The target is a HIT family protein from Alteromonadales: MSDFKLHPRLEKDCYVLGDFPLCQVLMMDDHQYPWFILVPKREETELYQLHSCDLSQFWRESKWLSQALVDVFSPDKLNVASLGNVVPQLHVHHIARYETDPVWPAPIWGQRPSLDYPMAEAEARLDLIRDKLSERLESVPSNSELEL

The starting design is a 66-residue minibinder: MSERARERAAQEVQLAELLQRLAALRRQLADAESSGSGSPAEIRRIRWKIQTAINMIRKVRRYLAQ

Predicted starting complex, target first:
Amino acid sequence: MSDFKLHPRLEKDCYVLGDFPLCQVLMMDDHQYPWFILVPKREETELYQLHSCDLSQFWRESKWLSQALVDVFSPDKLNVASLGNVVPQLHVHHIARYETDPVWPAPIWGQRPSLDYPMAEAEARLDLIRDKLSERLESVPSNSELEL
Amino acid sequence: MSERARERAAQEVQLAELLQRLAALRRQLADAESSGSGSPAEIRRIRWKIQTAINMIRKVRRYLAQ
């Protein structure tokens, strides 16, 4: 088991969708946007700091996630961004954007307060994306992830 | 009843429902595992649903602890 620990702010603000071989996959708890995050299970805080194989694997996993988002959401654009000013743990946003979303064409940061999912809607969206990624996601959460 | 009190009461109901759902999912997992014939895909799906339920329970408990 790695020593990886998700930053408390990401744990609070997101649902865990699952794990790829390198990244933990999260869904941001903001119903206004289909907003997903890859968190490499590494101590590096910037993408350029990742070792070559990890960097290559990161972009493979980003491609897997991006294709699933395109298939499910049919967005006008994907926004892929690494910011890190608030949460320094390396995490890369993948956001399905529509020309009709509330703040197009602006980046979504700093525009509107978040709008939590109704829990049934969050569960349905997580299940939908997990189905699209079923051949890529690791088989099971750890037993510690399944305990309260 | 104030809006905050109504919201807290709704969260307490949600918590009870989530705990009941978690118990049902754990029973489903045990059944699939004990038969030895539960498909790997079915077991994986149940485990993900348990993870989601736990996420949601933790979020509700954090809200109620404020």

The site takes in a target strand around Tyr15 and Val16, a helix bearing Met119, Glu123, Asp127 and Arg130, and the C-terminal stretch through Pro141, Leu146 and Leu148. The binder's second helix makes most of the contacts, with support from its first. All structures and binding effects here are computed predictions, with none measured in a laboratory. Each mutant is built from and compared with the parent, meaning the best design so far.

## Mutant 1: R21I, Q51Y

Binder Arg21 forms a salt bridge with target Glu123, while binder Gln51 lies against target Val16 and Pro141 and hydrogen-bonds to Glu145. Replacing both is predicted to be deleterious. Ile21 touches target Met119 instead, and Tyr51 keeps the same neighbours without the hydrogen bond. The new packing probably fails to repay the lost polar interactions.

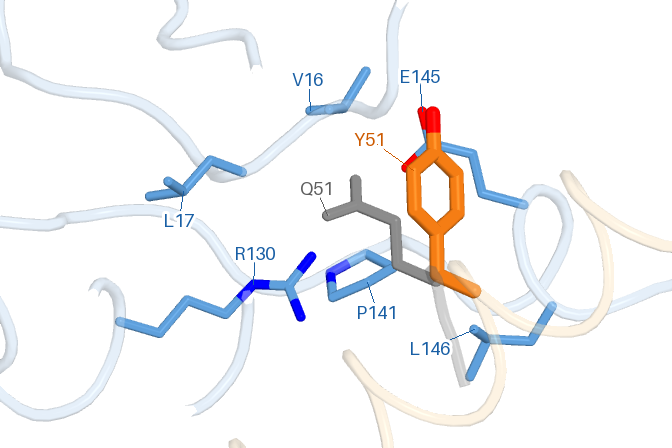
Q51Y near target Val16, Pro141 and Glu145, with the old side chain gray, the new one orange and target residues blue. Throughout, dashed lines are the polar contacts of just the one model drawn; only those that persist from model to model count as bonds in the text.

## Mutant 2: R26H, N55Q

Binder Arg26 hydrogen-bonds to the backbone of target Leu146; binder Asn55 does likewise with target Val16 and rests on Tyr15. Computed binding goes up, and this mutant becomes the parent. Both backbone bonds survive, and each new side chain also packs against its bonding partner. Glutamine's extra methylene may let it settle more snugly along the strand.

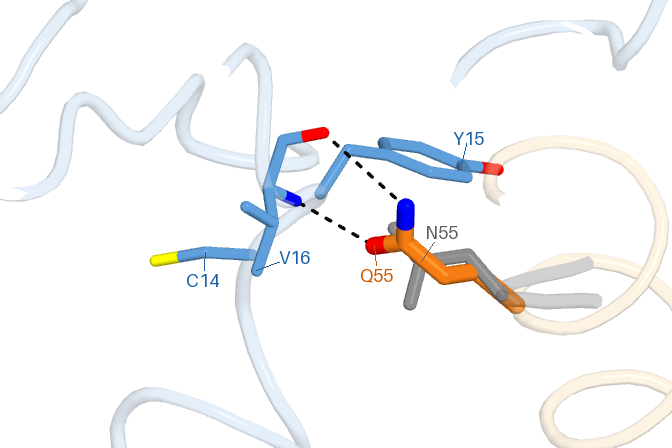
N55Q beside target Cys14, Tyr15 and Val16.

## Mutant 3: M56D, R58W, R62S

Binder Met56 sits among target Tyr15, Met119 and Glu123. Binder Arg58 only grazes the target, and binder Arg62 leans on target Lys12. The combination is predicted to be severely damaging. No reliable bound arrangement emerges, so contacts cannot explain the loss, though an aspartate near target Glu123 could be repelled.

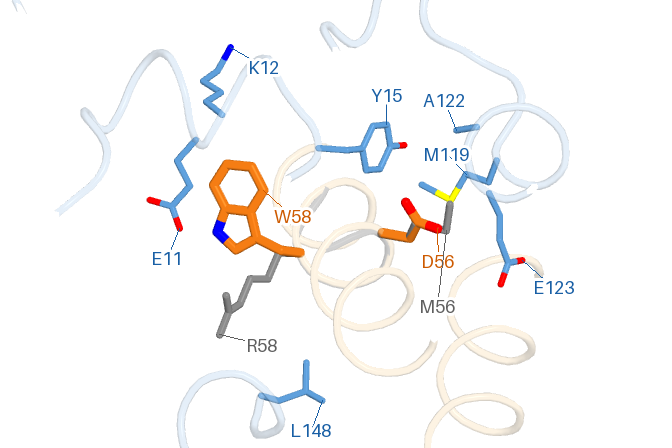
R58W and M56D overlaid on the parent's pose, near target Glu11, Tyr15, Met119 and Glu123.

## Mutant 4: I43W, R45Y, I54V

In the binder, Ile43 has no stable partner, Arg45 pairs with target Asp131, and Ile54 covers target Leu146 through Leu148. These substitutions are predicted to be neutral and are not kept. Tyr45 hydrogen-bonds to the same aspartate, and Val54 reaches the same residues as isoleucine, suggesting that a smaller branched side chain suffices.

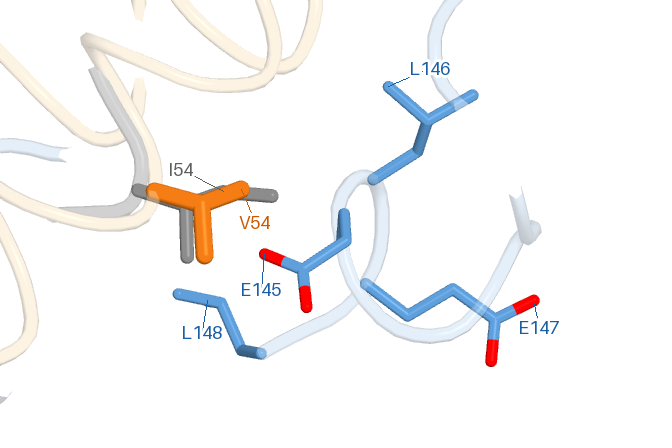
I54V against target Leu146, Glu147 and Leu148.

## Mutant 5: K49A, T52W, R58V

Binder Lys49 makes a salt bridge with target Asp127, binder Thr52 hydrogen-bonds to target Arg130, and binder Arg58 is peripheral. Computed binding goes down sharply. The binder can no longer be placed with confidence. Tryptophan may be too bulky beside the target helix, although the other substitutions could contribute.

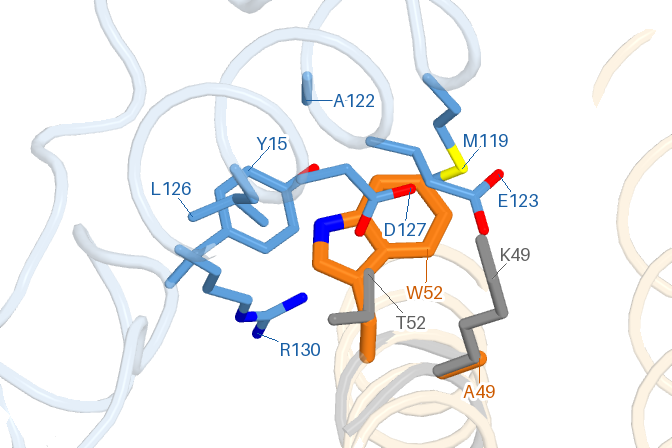
T52W and K49A overlaid on the parent's pose, near target Glu123, Asp127 and Arg130.

## Mutant 6: Q55N, I57F

Binder Gln55 holds target Tyr15 and Val16 through packing and a backbone hydrogen bond, and binder Ile57 meets target Leu148. This pair is predicted to be harmful. Phe57 still meets that leucine, but Asn55 only skims the strand. Shorter reach is a plausible cause, though asparagine does make the bond in the starting design.

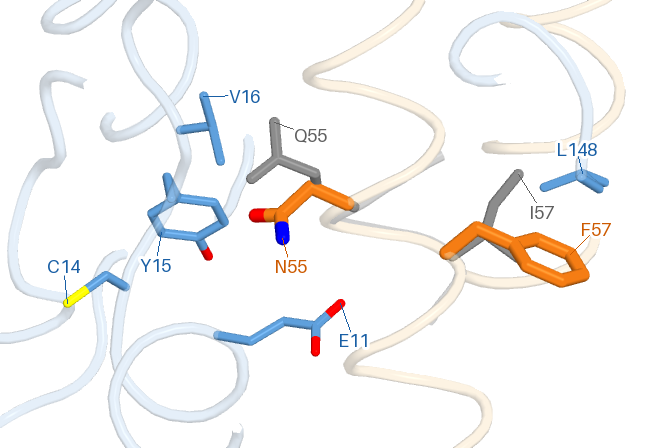
Q55N and I57F with target Tyr15, Val16 and Leu148.

## Mutant 7: L19V, R21I, Q55N

On the binder, Leu19 brushes target Leu148, Arg21 pairs with target Glu123, and Gln55 bonds to the backbone of target Val16. The mutant is predicted to be strongly deleterious. There is no trustworthy complex to inspect, but weakening polar anchors on both the target helix and strand may be too much at once.

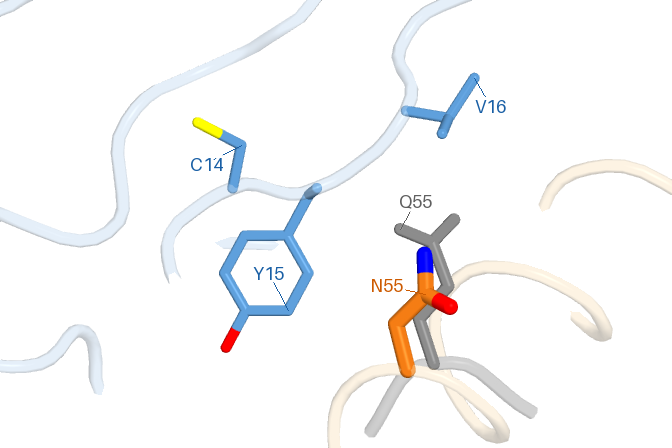
Q55N next to target Cys14, Tyr15 and Val16.

## Mutant 8: K49N, T52Y

Binder Lys49 and Thr52 make polar contacts with target Asp127 and Arg130, respectively. With both replaced, computed binding goes down steeply, and the binding geometry becomes uncertain. As in mutant 5, an aromatic ring at binder position 52 comes with loss of the lysine, so possible crowding cannot be separated from the missing charge.

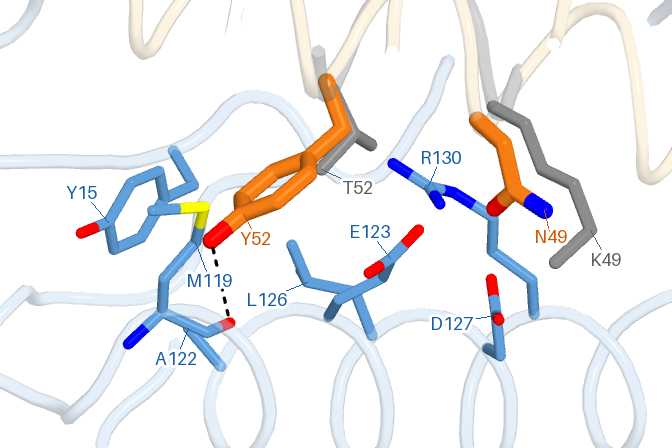
T52Y and K49N overlaid on the parent's pose, near target Leu126, Asp127 and Arg130.

## Mutant 9: Q51F, T52D, M56F

In the parent, Gln51 touches target Pro141, Thr52 bonds to target Arg130, and Met56 contacts target Tyr15, Met119 and Glu123. The trio is predicted to be beneficial and gives the new parent.

Phe51 spreads over target Val16, Pro141 and Glu145, and Phe56 adds target Ala122. Asp52 forms a salt bridge with target Arg130, despite lying near the target's acidic Glu123 and Asp127. Binder Lys59 gains a salt bridge to target Asp116, while binder Lys49 loses its own. Broader packing and new charge pairs probably outweigh the costs, but no single substitution can take the credit.

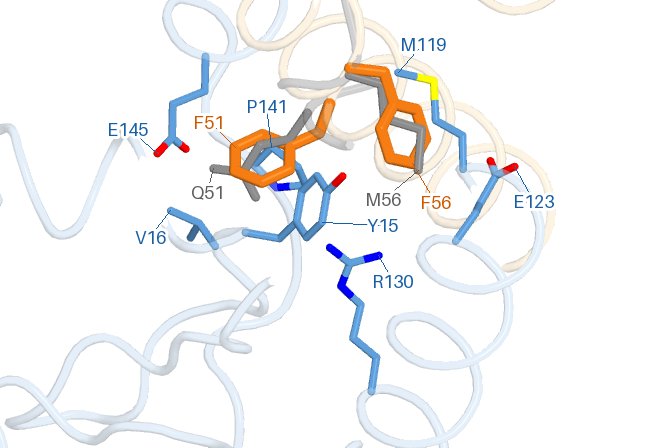
M56F and Q51F among target Tyr15, Val16, Met119 and Pro141.

## Mutant 10: Q55M, F56M

Binder Gln55 bonds to the backbone of target Val16, and binder Phe56 spans target Tyr15, Met119, Ala122 and Glu123. Methionine at both positions is predicted to be damaging. Met55 preserves the packing but lacks an amide for the hydrogen bond, and Met56 falls short of target Ala122. Either loss could matter.

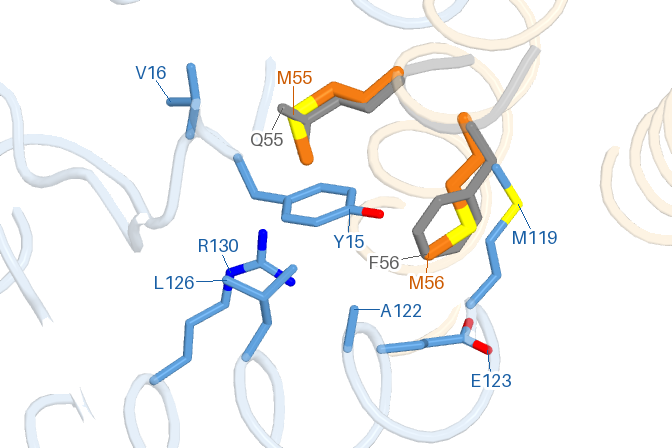
F56M and Q55M with target Tyr15, Val16, Met119 and Ala122.

## Mutant 11: F56N, R61I

Binder Phe56 lies against target Tyr15 and the Met119 helix, whereas binder Arg61 hardly reaches target Leu148. The change is predicted to be tolerated, with no gain, and the parent stays. Ile61 has no lasting contact. Asn56 still touches target Tyr15 and Met119 and hydrogen-bonds to Tyr15 and Glu123, which may compensate for the missing ring.

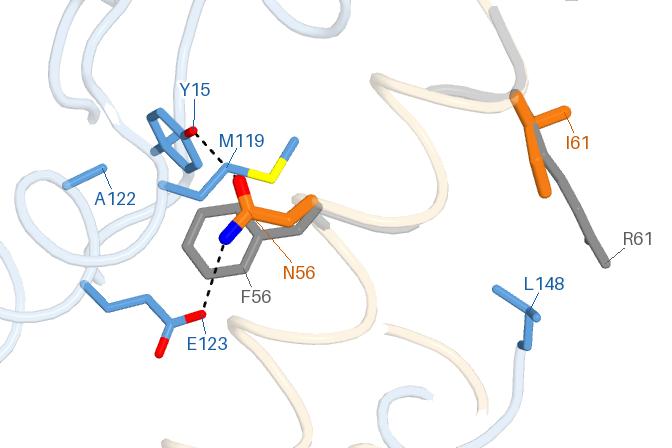
F56N and R61I with target Tyr15, Met119, Glu123 and Leu148.

## Mutant 12: L19K, Q55E

Binder Leu19 makes glancing contact with target Leu148, and binder Gln55 engages target Tyr15 and Val16. Computed binding goes down. Neither new residue holds on to the target. Glutamate has glutamine's length but cannot ordinarily donate a hydrogen bond and is costly to remove from water, so reach alone seems insufficient here.

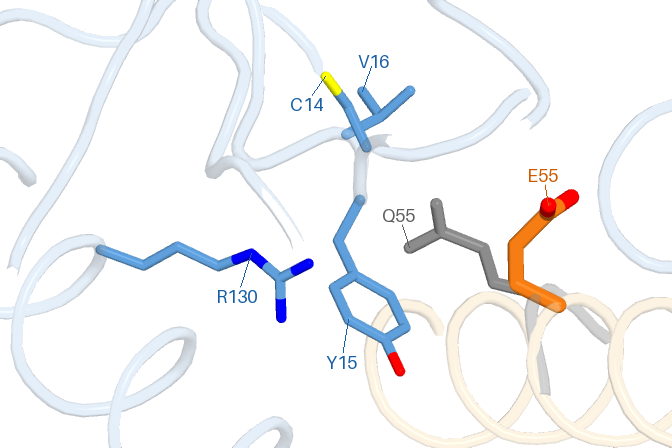
Q55E near target Tyr15, Val16 and Arg130.

## Mutant 13: K49Y, D52N, Q55N

The binder's Lys49 now only grazes target Glu123, its Asp52 pairs with target Arg130, and its Gln55 bonds to target Val16. This set is predicted to be very harmful. Tyr49 hydrogen-bonds to target Asp127, Asn52 switches to target Tyr15 and the Val16 backbone, and Asn55 disengages. The binder helix may have shifted on losing its salt bridge and its usual hold on the strand.

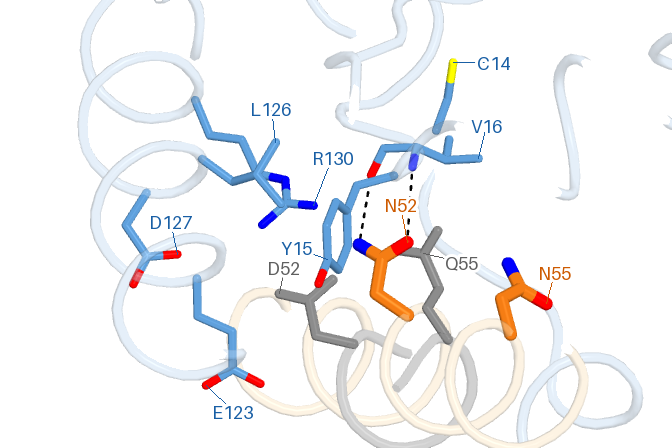
D52N and Q55N with target Tyr15, Val16, Asp127 and Arg130.

## Mutant 14: Q14I, W48Y

Binder Gln14 rests on target Met119, and binder Trp48 covers target Leu17, Arg130, Val140 and Pro141. The substitutions are predicted to be harmless but are not carried forward. Ile14 retains the methionine contact, and Tyr48 gives up only target Leu17, so a smaller aromatic ring appears to do most of the job.

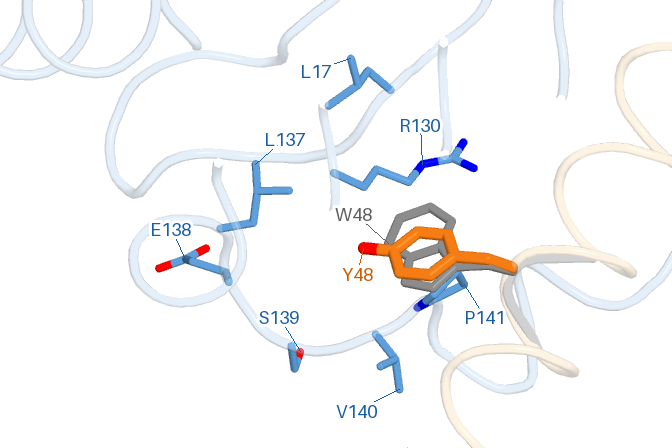
W48Y among target Leu17, Arg130, Val140 and Pro141.

## Mutant 15: F51L, F56E

Binder Phe51 contacts target Val16, Pro141 and Glu145; binder Phe56 contacts target Tyr15, Met119, Ala122 and Glu123. Exchanging both rings is predicted to be deleterious. Leu51 loses target Val16, and Glu56 hydrogen-bonds to target Tyr15 but leaves Ala122 and Glu123. Binder His26 also releases target Leu146. Reduced packing and another acid facing an acidic helix are likely contributors.

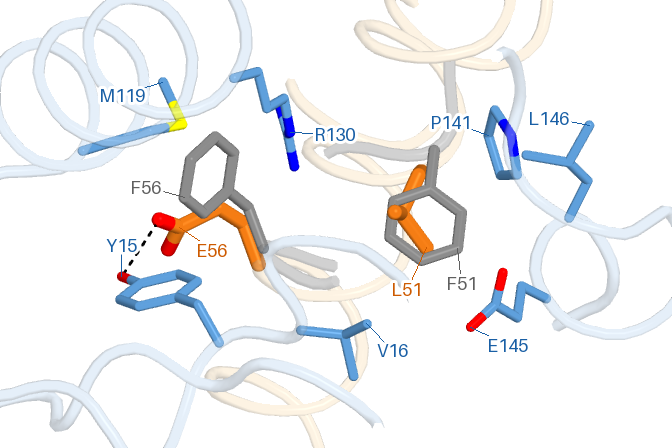
F51L and F56E with target Tyr15, Val16, Met119 and Pro141.

## Mutant 16: H26R, G38A, W48Y

In the binder, His26 packs against and bonds to target Leu146, Gly38 is a loop residue without a steady partner, and Trp48 covers the patch around target Arg130. Computed binding is essentially unchanged, so the parent stands. Arg26 keeps the backbone bond, Ala38 stays free, and Tyr48 retains target Arg130 and Pro141. This hints that N55Q matters more than R26H in mutant 2.

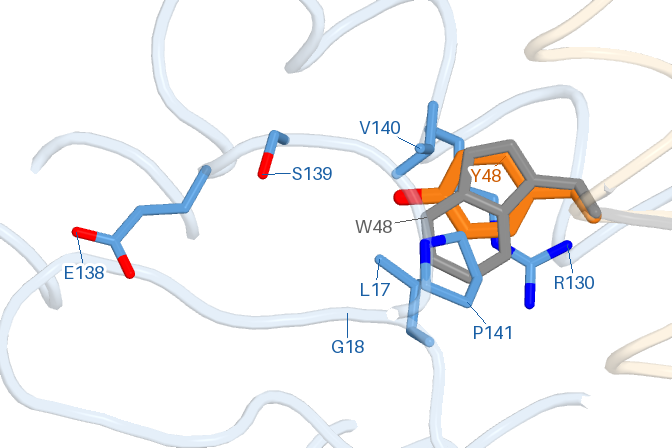
W48Y near target Leu17, Arg130 and Pro141.

## Mutant 17: L22H, W48K, I50P

Binder Leu22 and Ile50 touch target Leu148 and Leu146, respectively, and binder Trp48 lies across target Arg130 and its nonpolar neighbours. The mutant is predicted to be damaging. His22 keeps its contact, but Pro50 makes no stable one, and Lys48 retains only the like-charged arginine. Repulsion, lost packing and proline's tendency to disrupt a helix could all play a part.

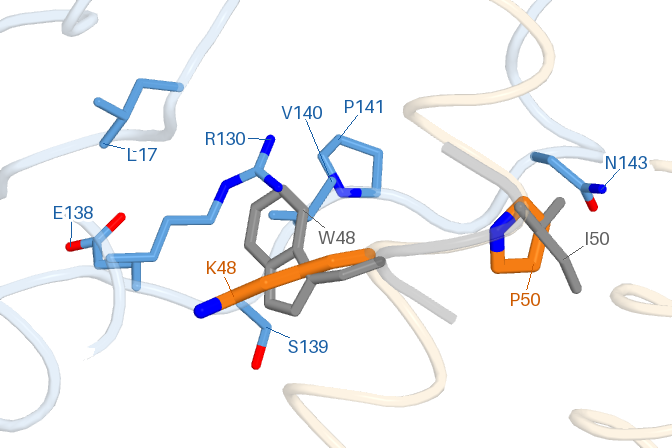
W48K and I50P with target Leu17, Arg130, Val140 and Pro141.

## Mutant 18: L19I, R44L

Binder Leu19 sits at the fringe of target Leu148, and binder Arg44 leans on target Val140. The pair is predicted to be neutral and is not adopted. Ile19 has no steady partner, while Leu44 keeps the valine contact, which apparently needs no positive charge.

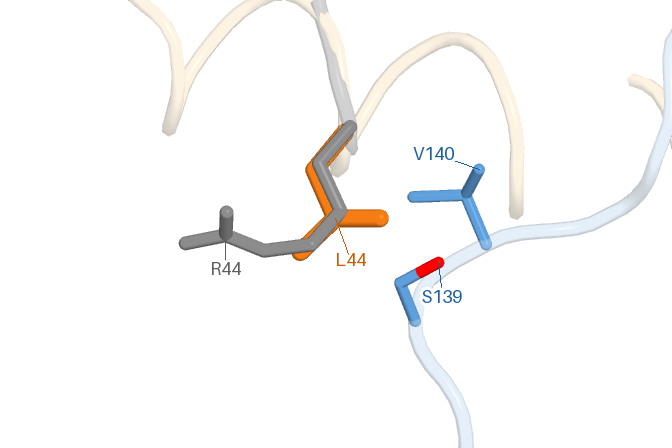
R44L beside target Ser139 and Val140.

## The resulting design and what the target favors

The best design is mutant 9, which carries R26H, Q51F, T52D, N55Q and M56F and is predicted to bind far better than the start: MSERARERAAQEVQLAELLQRLAALHRQLADAESSGSGSPAEIRRIRWKIFDAIQFIRKVRRYLAQ

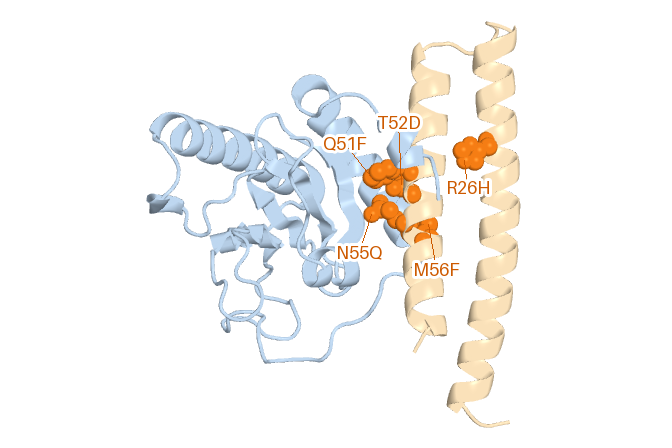
The whole final complex, with the target pale blue, the binder pale orange and side chains that differ from the start as orange spheres.

The final interface is modelled with confidence and centres on binder positions 48, 51, 52, 55 and 56. Since the substitutions come in groups, individual preferences are inferences. The predictions most consistently favor glutamine at 55, a neutral amide long enough to pack along the target strand while bonding to its backbone. They also favor aspartate at 52 facing target Arg130, phenylalanine at 51 over target Val16 and Pro141, and tryptophan or tyrosine at 48. Position 56 can meet target Tyr15 and Met119 with either phenylalanine or a hydrogen-bonding asparagine.

Around this core, binder Leu22, Ile50, Ile54 and Ile57 provide a nonpolar surface for target Leu146 and Leu148, and binder His26 and Arg47 hydrogen-bond to the backbone of the same C-terminal stretch. Binder Arg21 pairs with target Glu123, and binder Lys59 with target Asp29 and Asp116.

The predictions favor keeping that arginine at binder position 21 and avoiding large aromatics at 52, acids at 56, lysine at 48, proline within the binding helix, and asparagine, methionine or glutamate in place of Gln55.